# Tuning an antibody Fv against a DUF2914 domain

The target was a bacterial protein containing DUF2914, a domain of unknown function, and the sequence used may be just one domain of it.

Target sequence: MRVEEIGEAVEVIALFHSGRLSPLKFRWRENVYRVMRIQGGWTTDEGLTRYHHFAVVAEGPDVYELSYNERGHDWRIEKVSLVG

The binder was an antibody Fv, with VH and VL each numbered sequentially from its first residue.

Starting design: VH: EVQLQQSGPELVQPGASVKISCKTSGYNFLVHAVHWVKQSHGKSLEWIGGIDPKYGTTSYKQSFKDKATLTVDKSSSTAYMELNSLTSEDSAVYYCATMILLYWGQGTLVTVSA VL: DILLTQSPAILSVSPGERVSFSCRASQSVELFLHWFQQRINGSPRLLIEYFAILESGIPSRFSGSGSGTDFTLTINSVESEDIADYYCQQTGSLPLTFGSGTKLEIK

The predicted pose of the binder on its target:
Amino acid sequence: MRVEEIGEAVEVIALFHSGRLSPLKFRWRENVYRVMRIQGGWTTDEGLTRYHHFAVVAEGPDVYELSYNERGHDWRIEKVSLVG
Amino acid sequence: EVQLQQSGPELVQPGASVKISCKTSGYNFLVHAVHWVKQSHGKSLEWIGGIDPKYGTTSYKQSFKDKATLTVDKSSSTAYMELNSLTSEDSAVYYCATMILLYWGQGTLVTVSA
Amino acid sequence: DILLTQSPAILSVSPGERVSFSCRASQSVELFLHWFQQRINGSPRLLIEYFAILESGIPSRFSGSGSGTDFTLTINSVESEDIADYYCQQTGSLPLTFGSGTKLEIK
């Protein structure tokens, strides 16, 4: 397993449902990824800003880490874990 | 615009094999798996399997593991499904689809004559 | 394998009526339930993804609701062009599975 650090802005379609935030689709480098599974979620804090992180799986075995900036309401792709 | 163009209809005899092509365009072939779906007349849609072009890995529904073989040709952005040992139960329309069943081919009718 | 049970098999309604299609999963698929339309001689067409998100280009009379194991597709005011088979489909687990379908007829 290999982890690539990315740190790029992405566009995300997400759903707030039953008190949970779930990223469902994201566009990264002109490709649209549809989420099949959310493996986990966690938070980090940087100063006064809270980030919500999501480990998501789309079609293949790769895991994408997305982050949501609670203050700015923007999304980033932070890491990709390559399986192969 | 995303397009999946399938090969034309096949009329084959029992015991034969057939290879259906699915030529893709309008998206990054290596990013998205190609899935195959069977639809017999009067029956629901049934997922056969999928192939990830980036890693060449396949997954199959258990009932199709010995029936179907999925391959890709990266240079032509084309996915293939080969069906072997055909019987009348294999007569159906077969679809390819990508982006987790978002975009579909037009379907390929396979008829296994008695 | 996750079994998707659709009911009823056939819905027969008058133009302008509200109609609902039911899909029940044998175990939770969380948000990962999708709805397809298939007109005669056509390929399946994605209508609603992630149980409630309307696909681009789909008329607003279509909507989806539910979560977990029980999902509903609703057409608020049926039009003649809506005559088709409707399938639910899940992506939460492999193998991908479809419901048996509900045929919509206009009487």

The site lay mostly on strands. It included the target's Leu15, His17, Leu24 and Lys25, the stretch from Asn31 to Ile38, a loop carrying Glu59, Pro61 and Asp62, and Leu82 and Val83 near the C-terminus.

None of these binders was made or assayed, so all structures and binding effects are predictions. A script chose the substitutions, and each candidate was built from and compared with the baseline, meaning the best design up to that point.

## The VL aromatics around target Val35

The first candidate combined VL F32I and VL Y50A, and it was predicted to bind more weakly. VL Phe32 had lain against the target's Val35, Met36 and Arg37, whereas isoleucine only grazed Met36. VL Tyr50 had packed against Leu24 and Val35 and hydrogen bonded to the backbone of both, but alanine kept just the Leu24 contact. Losing either ring could have been responsible, and both stayed in the baseline.

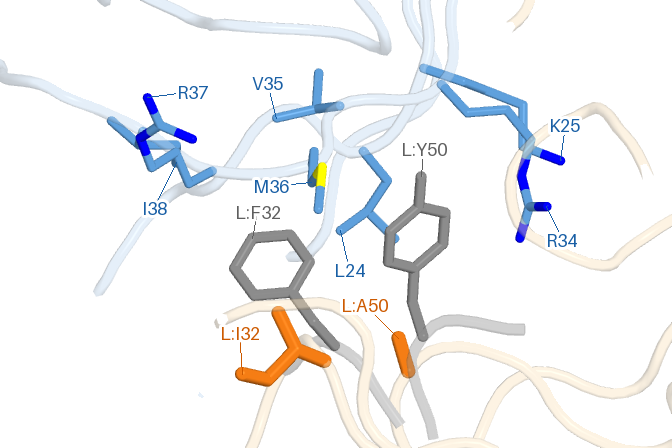
VL Y50A and F32I beside target Leu24 and Arg34 to Ile38, with old side chains in gray, new ones in orange and target residues in blue. Each close-up shows one of several predicted models, with close polar atoms joined by dashes; only those that persist from model to model count as bonds in the text.

With VL Y50Q alone, computed binding went down. Glutamine still touched the target's Leu24 and hydrogen bonded to the Val35 backbone, and VL Ile53 picked up a Leu24 contact. However, the packing against Val35 and the bond to the Leu24 backbone were gone. Tyrosine probably suited this spot because it offers a broad nonpolar face and a polar tip in one side chain.

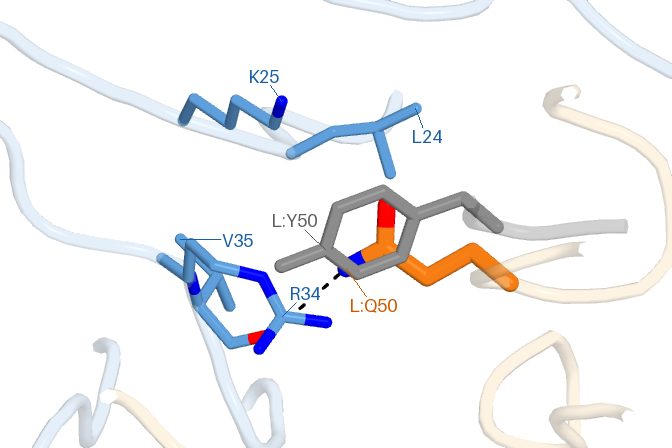
VL Y50Q with target Leu24, Lys25, Arg34 and Val35.

## CDR-H2 and the acidic loop

The predicted effect of VH D52G was positive. The aspartate had only brushed the target's Gly60 and Pro61, and glycine made no lasting contact, so no new interaction accounted for the gain. Since that target loop also carries Glu59 and Asp62, removing a nearby negative charge may have eased repulsion. This candidate became the baseline.

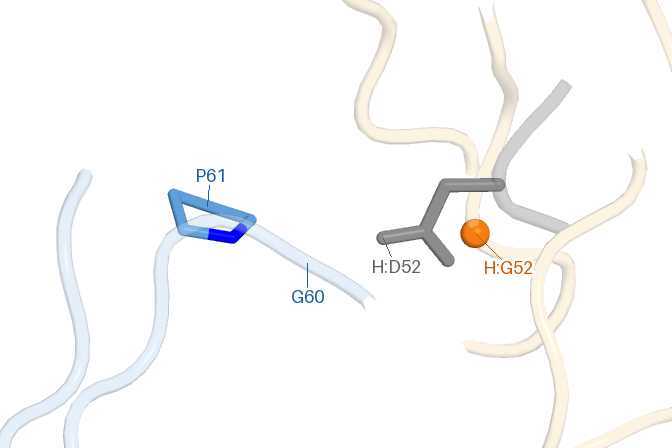
VH D52G next to target Gly60 and Pro61.

## CDR-L1 and the target's leucines

VL L31I was expected to enhance affinity, and it too was carried forward. Leucine had rested on the target's Leu24, while isoleucine rested on Leu15. The two side chains are equally large and similarly hydrophobic, which suggests that shape made the difference. Isoleucine branches closer to the backbone and may have fitted this nonpolar surface better, while VL Tyr50 already covered Leu24.

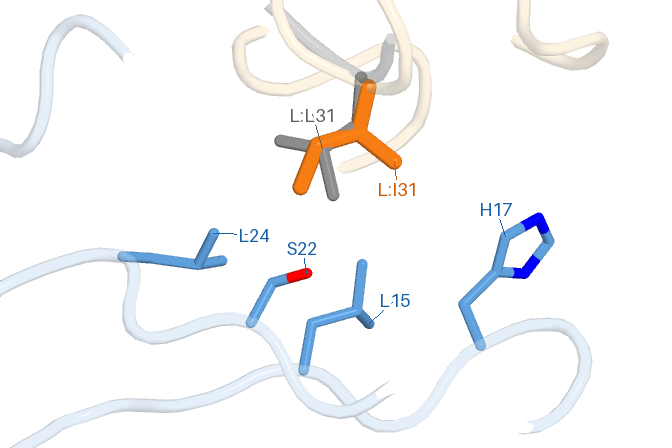
VL L31I among target Leu15, His17, Ser22 and Leu24.

## CDR-H3 and CDR-L2

VH I100A left computed binding about where it was, so the baseline stood. Isoleucine had packed against the target's Arg34, Met36 and Glu59, with backbone hydrogen bonds to Arg34 and Glu59. Alanine kept only the packing against Arg34 and Met36, but VL Leu96 came into contact with Met36. That neighbor may have made up for some of the missing bulk.

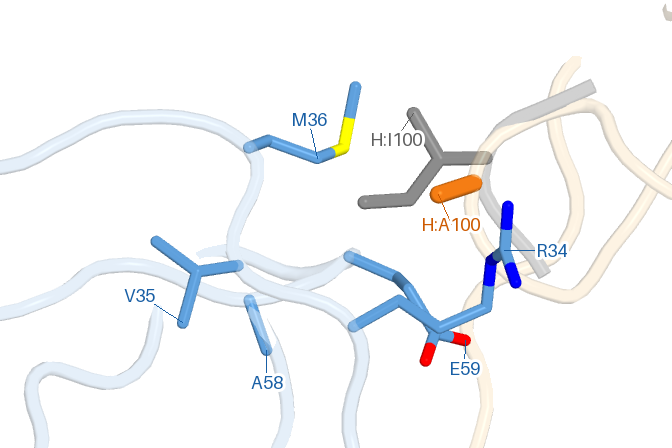
VH I100A with target Arg34 to Met36, Ala58 and Glu59.

For VL A52P, the predicted effect was negative. Alanine had made no consistent contact with the target, and proline gained one with Leu15, so the contacts did not explain the result. Proline restricts the backbone and lacks an amide hydrogen, which may have disturbed the short loop holding VL Tyr50 and Phe51. Alanine was retained.

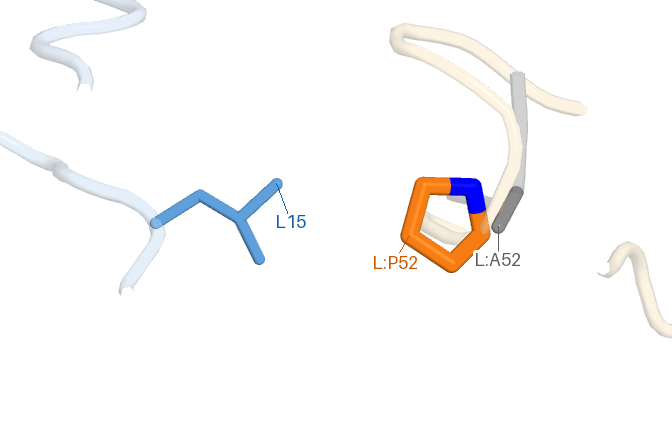
VL A52P near target Leu15.

## CDR-L3 and CDR-H2

VL G92Q made no appreciable difference to predicted affinity and was not adopted. Glycine had only skimmed the target's Met36 and Arg37, and glutamine did the same. There was apparently room for a longer polar side chain, but it found no firm partner.

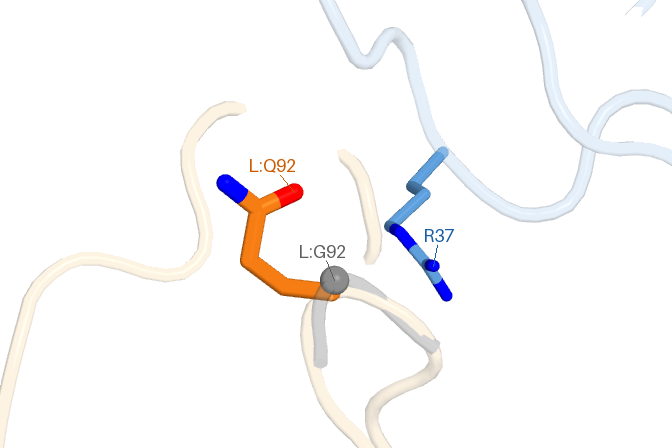
VL G92Q beside target Arg37.

The next candidate paired VH G52S with VL G92N and was predicted to bind more tightly, making it the new baseline. VH Ser52 packed against the target's Pro61, which glycine had not done, while VL Asn92 remained in marginal contact with Met36 and Arg37. Elsewhere, VH Tyr55 gained contacts with Pro61 and Asp62, and VL Phe51 with Leu15. VH Thr57 left Pro61, and VL Glu30 lost a salt bridge to the target's Arg20.

A small, uncharged serine could plausibly sit against the acidic loop without bringing back the aspartate's repulsion. Neither substitution was tried alone, though, so the gain belonged to the pair.

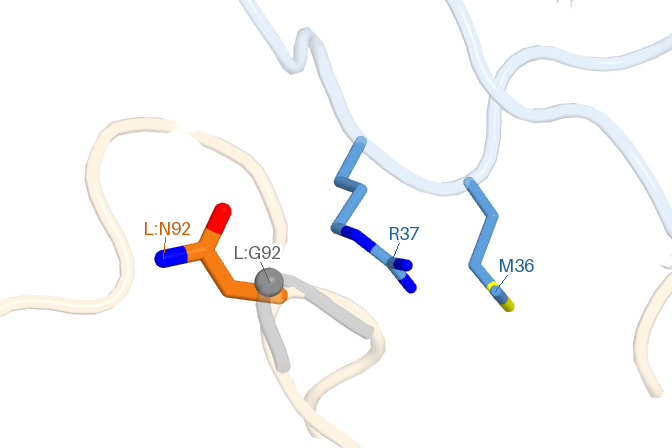
VL G92N with target Met36 and Arg37.

## CDR-H3 and target Arg34

When VH I100A was tried on this baseline, the predicted effect was neutral and isoleucine stayed. Alanine kept the packing against the target's Arg34 and Glu59, lost Met36, and traded a backbone hydrogen bond to Arg34 for one to Glu59. VL Leu96 again moved onto Met36. The two results suggested that a large side chain was not essential at VH position 100.

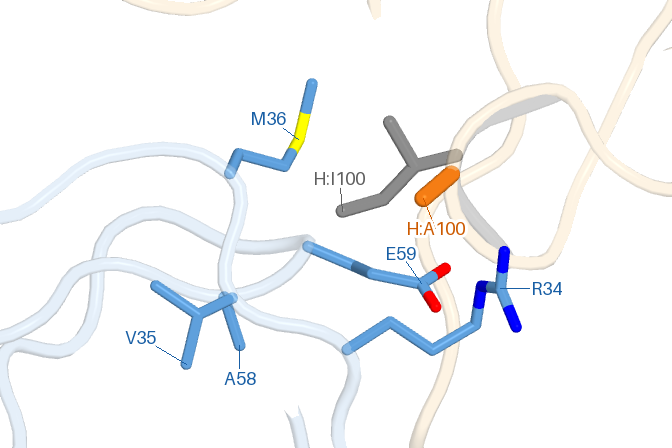
VH I100A alongside target Arg34, Val35, Met36 and Glu59.

## CDR-H1, CDR-H2 and the VL contact surface

Computed binding went down sharply with VH Y55N and VL F32D together. VH Tyr55 had covered the target's Pro61, Asp62 and Val83 and hydrogen bonded to Asp62, whereas asparagine made only a hydrogen bond to the Val83 backbone. VL Phe32 had spanned Val35 to Ile38, but aspartate scarcely reached Met36 and Arg37, and it formed no salt bridge with the arginine.

VL Phe51 also lost Leu15. New contacts from VH Thr57 to Pro61 and from VL Leu94 to Met36 evidently did not compensate for replacing two broad rings with short polar groups. The pair was discarded.

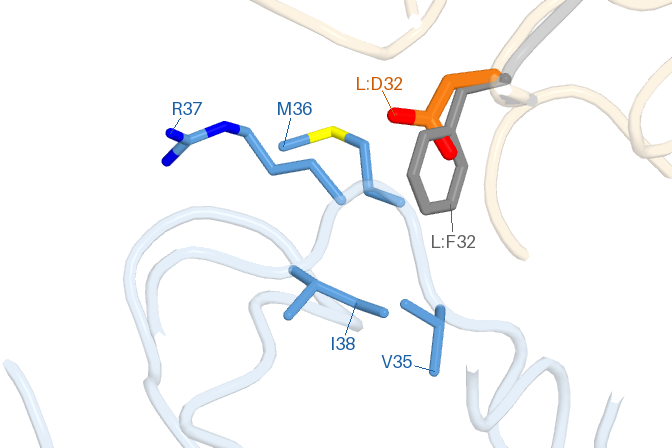
VL F32D facing target Val35, Met36, Arg37 and Ile38.

VH V31I was predicted to bind about as well as the baseline, which kept its valine. Both side chains packed against the target's Asn31 and Tyr33, so the extra carbon reached nothing new. Next door, VH His32 lost its hydrogen bond to Glu59 with no clear net cost.

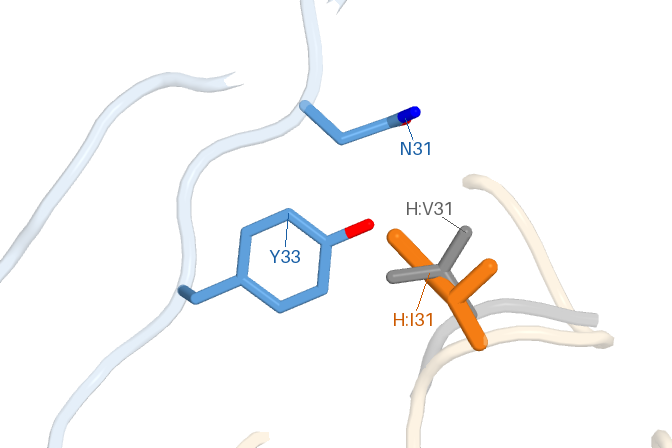
VH V31I against target Asn31 and Tyr33.

VL F51K with VL T91S was expected to reduce affinity greatly, and neither was kept. VL Phe51 had packed against the target's Leu15 and His17, but lysine held no stable contact. VL Ser91 preserved both of threonine's interactions with Met36, the packing and the hydrogen bond to its backbone.

The VH side shifted as well. VH Tyr55 left Pro61 and gained Leu82, VH Thr57 reached Val83 and Gly84, and VH Ile100 lost its Arg34 hydrogen bond and Glu59 packing. Putting a charge in place of the ring on Leu15 seemed the likelier cause, although the serine could not be ruled out.

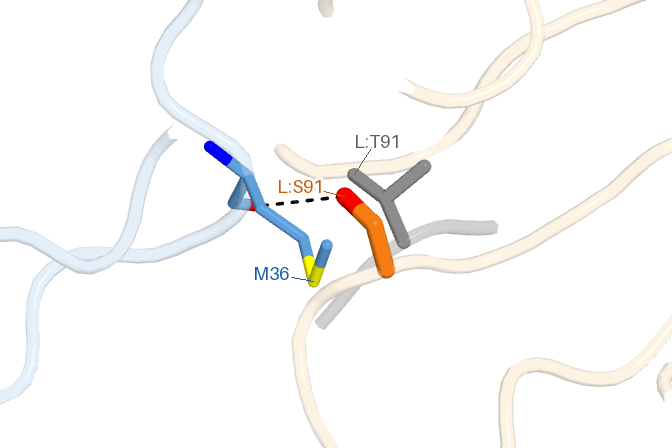
VL T91S at target Met36.

The combination of VH V31G and VH Y55K had a negative predicted effect and was dropped. Glycine gave up valine's contacts with the target's Asn31 and Tyr33 and only brushed Glu59. Lysine might have paired with the target's Asp62, but it instead packed against Gly84 and hydrogen bonded to that residue's backbone, close to the like charge of Arg2. VL Ile31 also lost Leu15. Lost packing and repulsion may both have contributed.

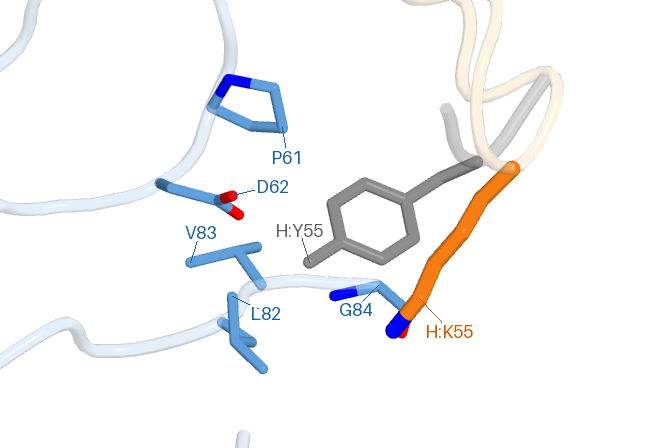
VH Y55K with target Pro61, Asp62 and Leu82 to Gly84.

## The loops beside target Arg34 and Arg37

A candidate carrying VH L102I and VL N92K was predicted to bind more weakly, leaving the baseline unchanged. VH Ile102 packed against the target's Arg34, as leucine had. VL Lys92 grazed only Arg37, where asparagine had also grazed Met36, and VL Phe51 lost Leu15. A positive charge near Arg37 may have been unfavorable, given that neutral glutamine had been tolerated, but the altered branching at VH position 102 could also have mattered.

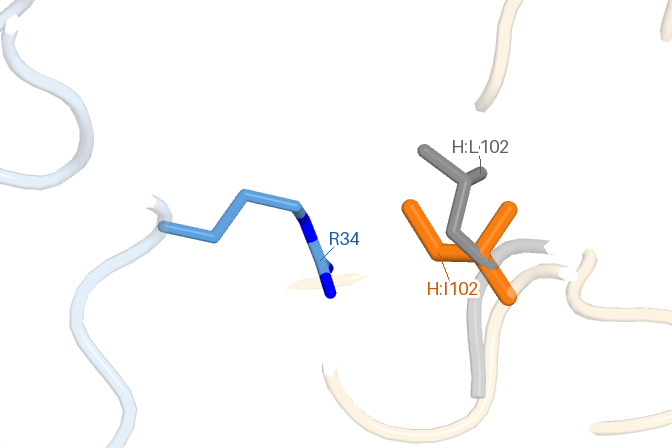
VH L102I beside target Arg34.

## The CDR-H2 and CDR-L2 tyrosines

VH Y55W plus VL Y50D had a strongly negative predicted effect. Tryptophan lay against the target's Arg2 and Leu82, giving up tyrosine's contacts with Pro61, Asp62 and Val83. VL Asp50 touched only Leu24, losing the Val35 packing and both hydrogen bonds to the target backbone. VH Leu102 also came off Arg34, and VL Ile31 off Leu15. The result fitted the earlier losses at VL position 50, but the tryptophan's share remained unknown. Both tyrosines were kept.

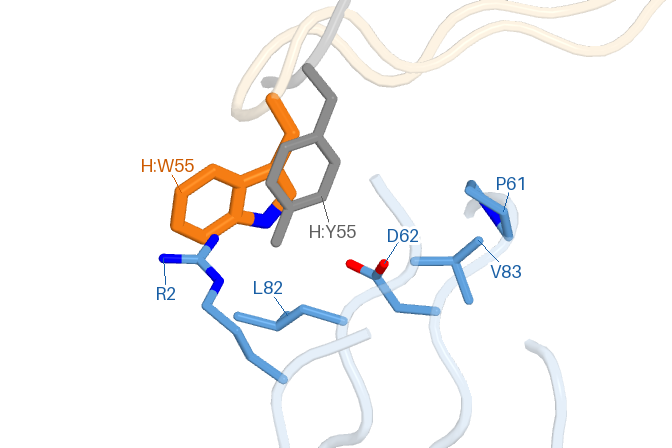
VH Y55W among target Arg2, Pro61, Asp62, Leu82 and Val83.

## The resulting Fv

The best design overall was the baseline established by VH G52S and VL G92N. It differed from the start by VH D52S, VL L31I and VL G92N, and it was predicted to bind much more tightly, with a confidently modelled interface.

Final design: VH: EVQLQQSGPELVQPGASVKISCKTSGYNFLVHAVHWVKQSHGKSLEWIGGISPKYGTTSYKQSFKDKATLTVDKSSSTAYMELNSLTSEDSAVYYCATMILLYWGQGTLVTVSA VL: DILLTQSPAILSVSPGERVSFSCRASQSVEIFLHWFQQRINGSPRLLIEYFAILESGIPSRFSGSGSGTDFTLTINSVESEDIADYYCQQTNSLPLTFGSGTKLEIK

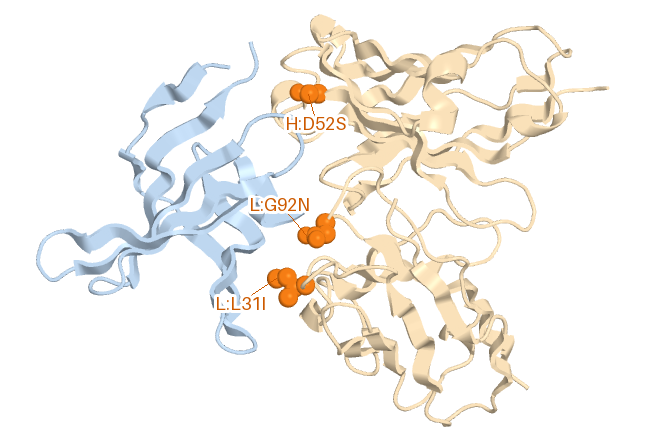
The whole final complex, with the target in pale blue, the binder in pale orange and side chains that differ from the start as orange spheres.

## What this target wants from a binder

The predictions favored aromatic rings across the target's strands. The clearest case was VL Tyr50, which packed against Leu24 and Val35 while hydrogen bonding to their backbone. VL Phe32 on Val35 to Ile38 and VL Phe51 on Leu15 and His17 also looked important, though each was only replaced as part of a pair. Beside them, isoleucine was preferred to leucine at VL position 31.

At the acidic loop, the models favored a small, uncharged residue at VH position 52. They also favored tyrosine at VH position 55, covering Pro61, Asp62 and Val83, again on evidence from paired substitutions.

The best design retained VL Glu49's salt bridges to the target's Lys25 and Arg34, and backbone hydrogen bonds from VH Met99 and Ile100 to Arg34. VH Leu102 packed against Arg34, VH His32 hydrogen bonded to Glu59, and VL Thr91 to the Met36 backbone. There was some latitude elsewhere: valine or isoleucine at VH 31, isoleucine or alanine at VH 100, and glycine or a neutral amide at VL 92.

The predictions argued against swapping the interface rings for small or charged side chains, putting proline at VL 52, or leaving aspartate at VH 52. More tentatively, they also disfavored lysine near the target's arginines.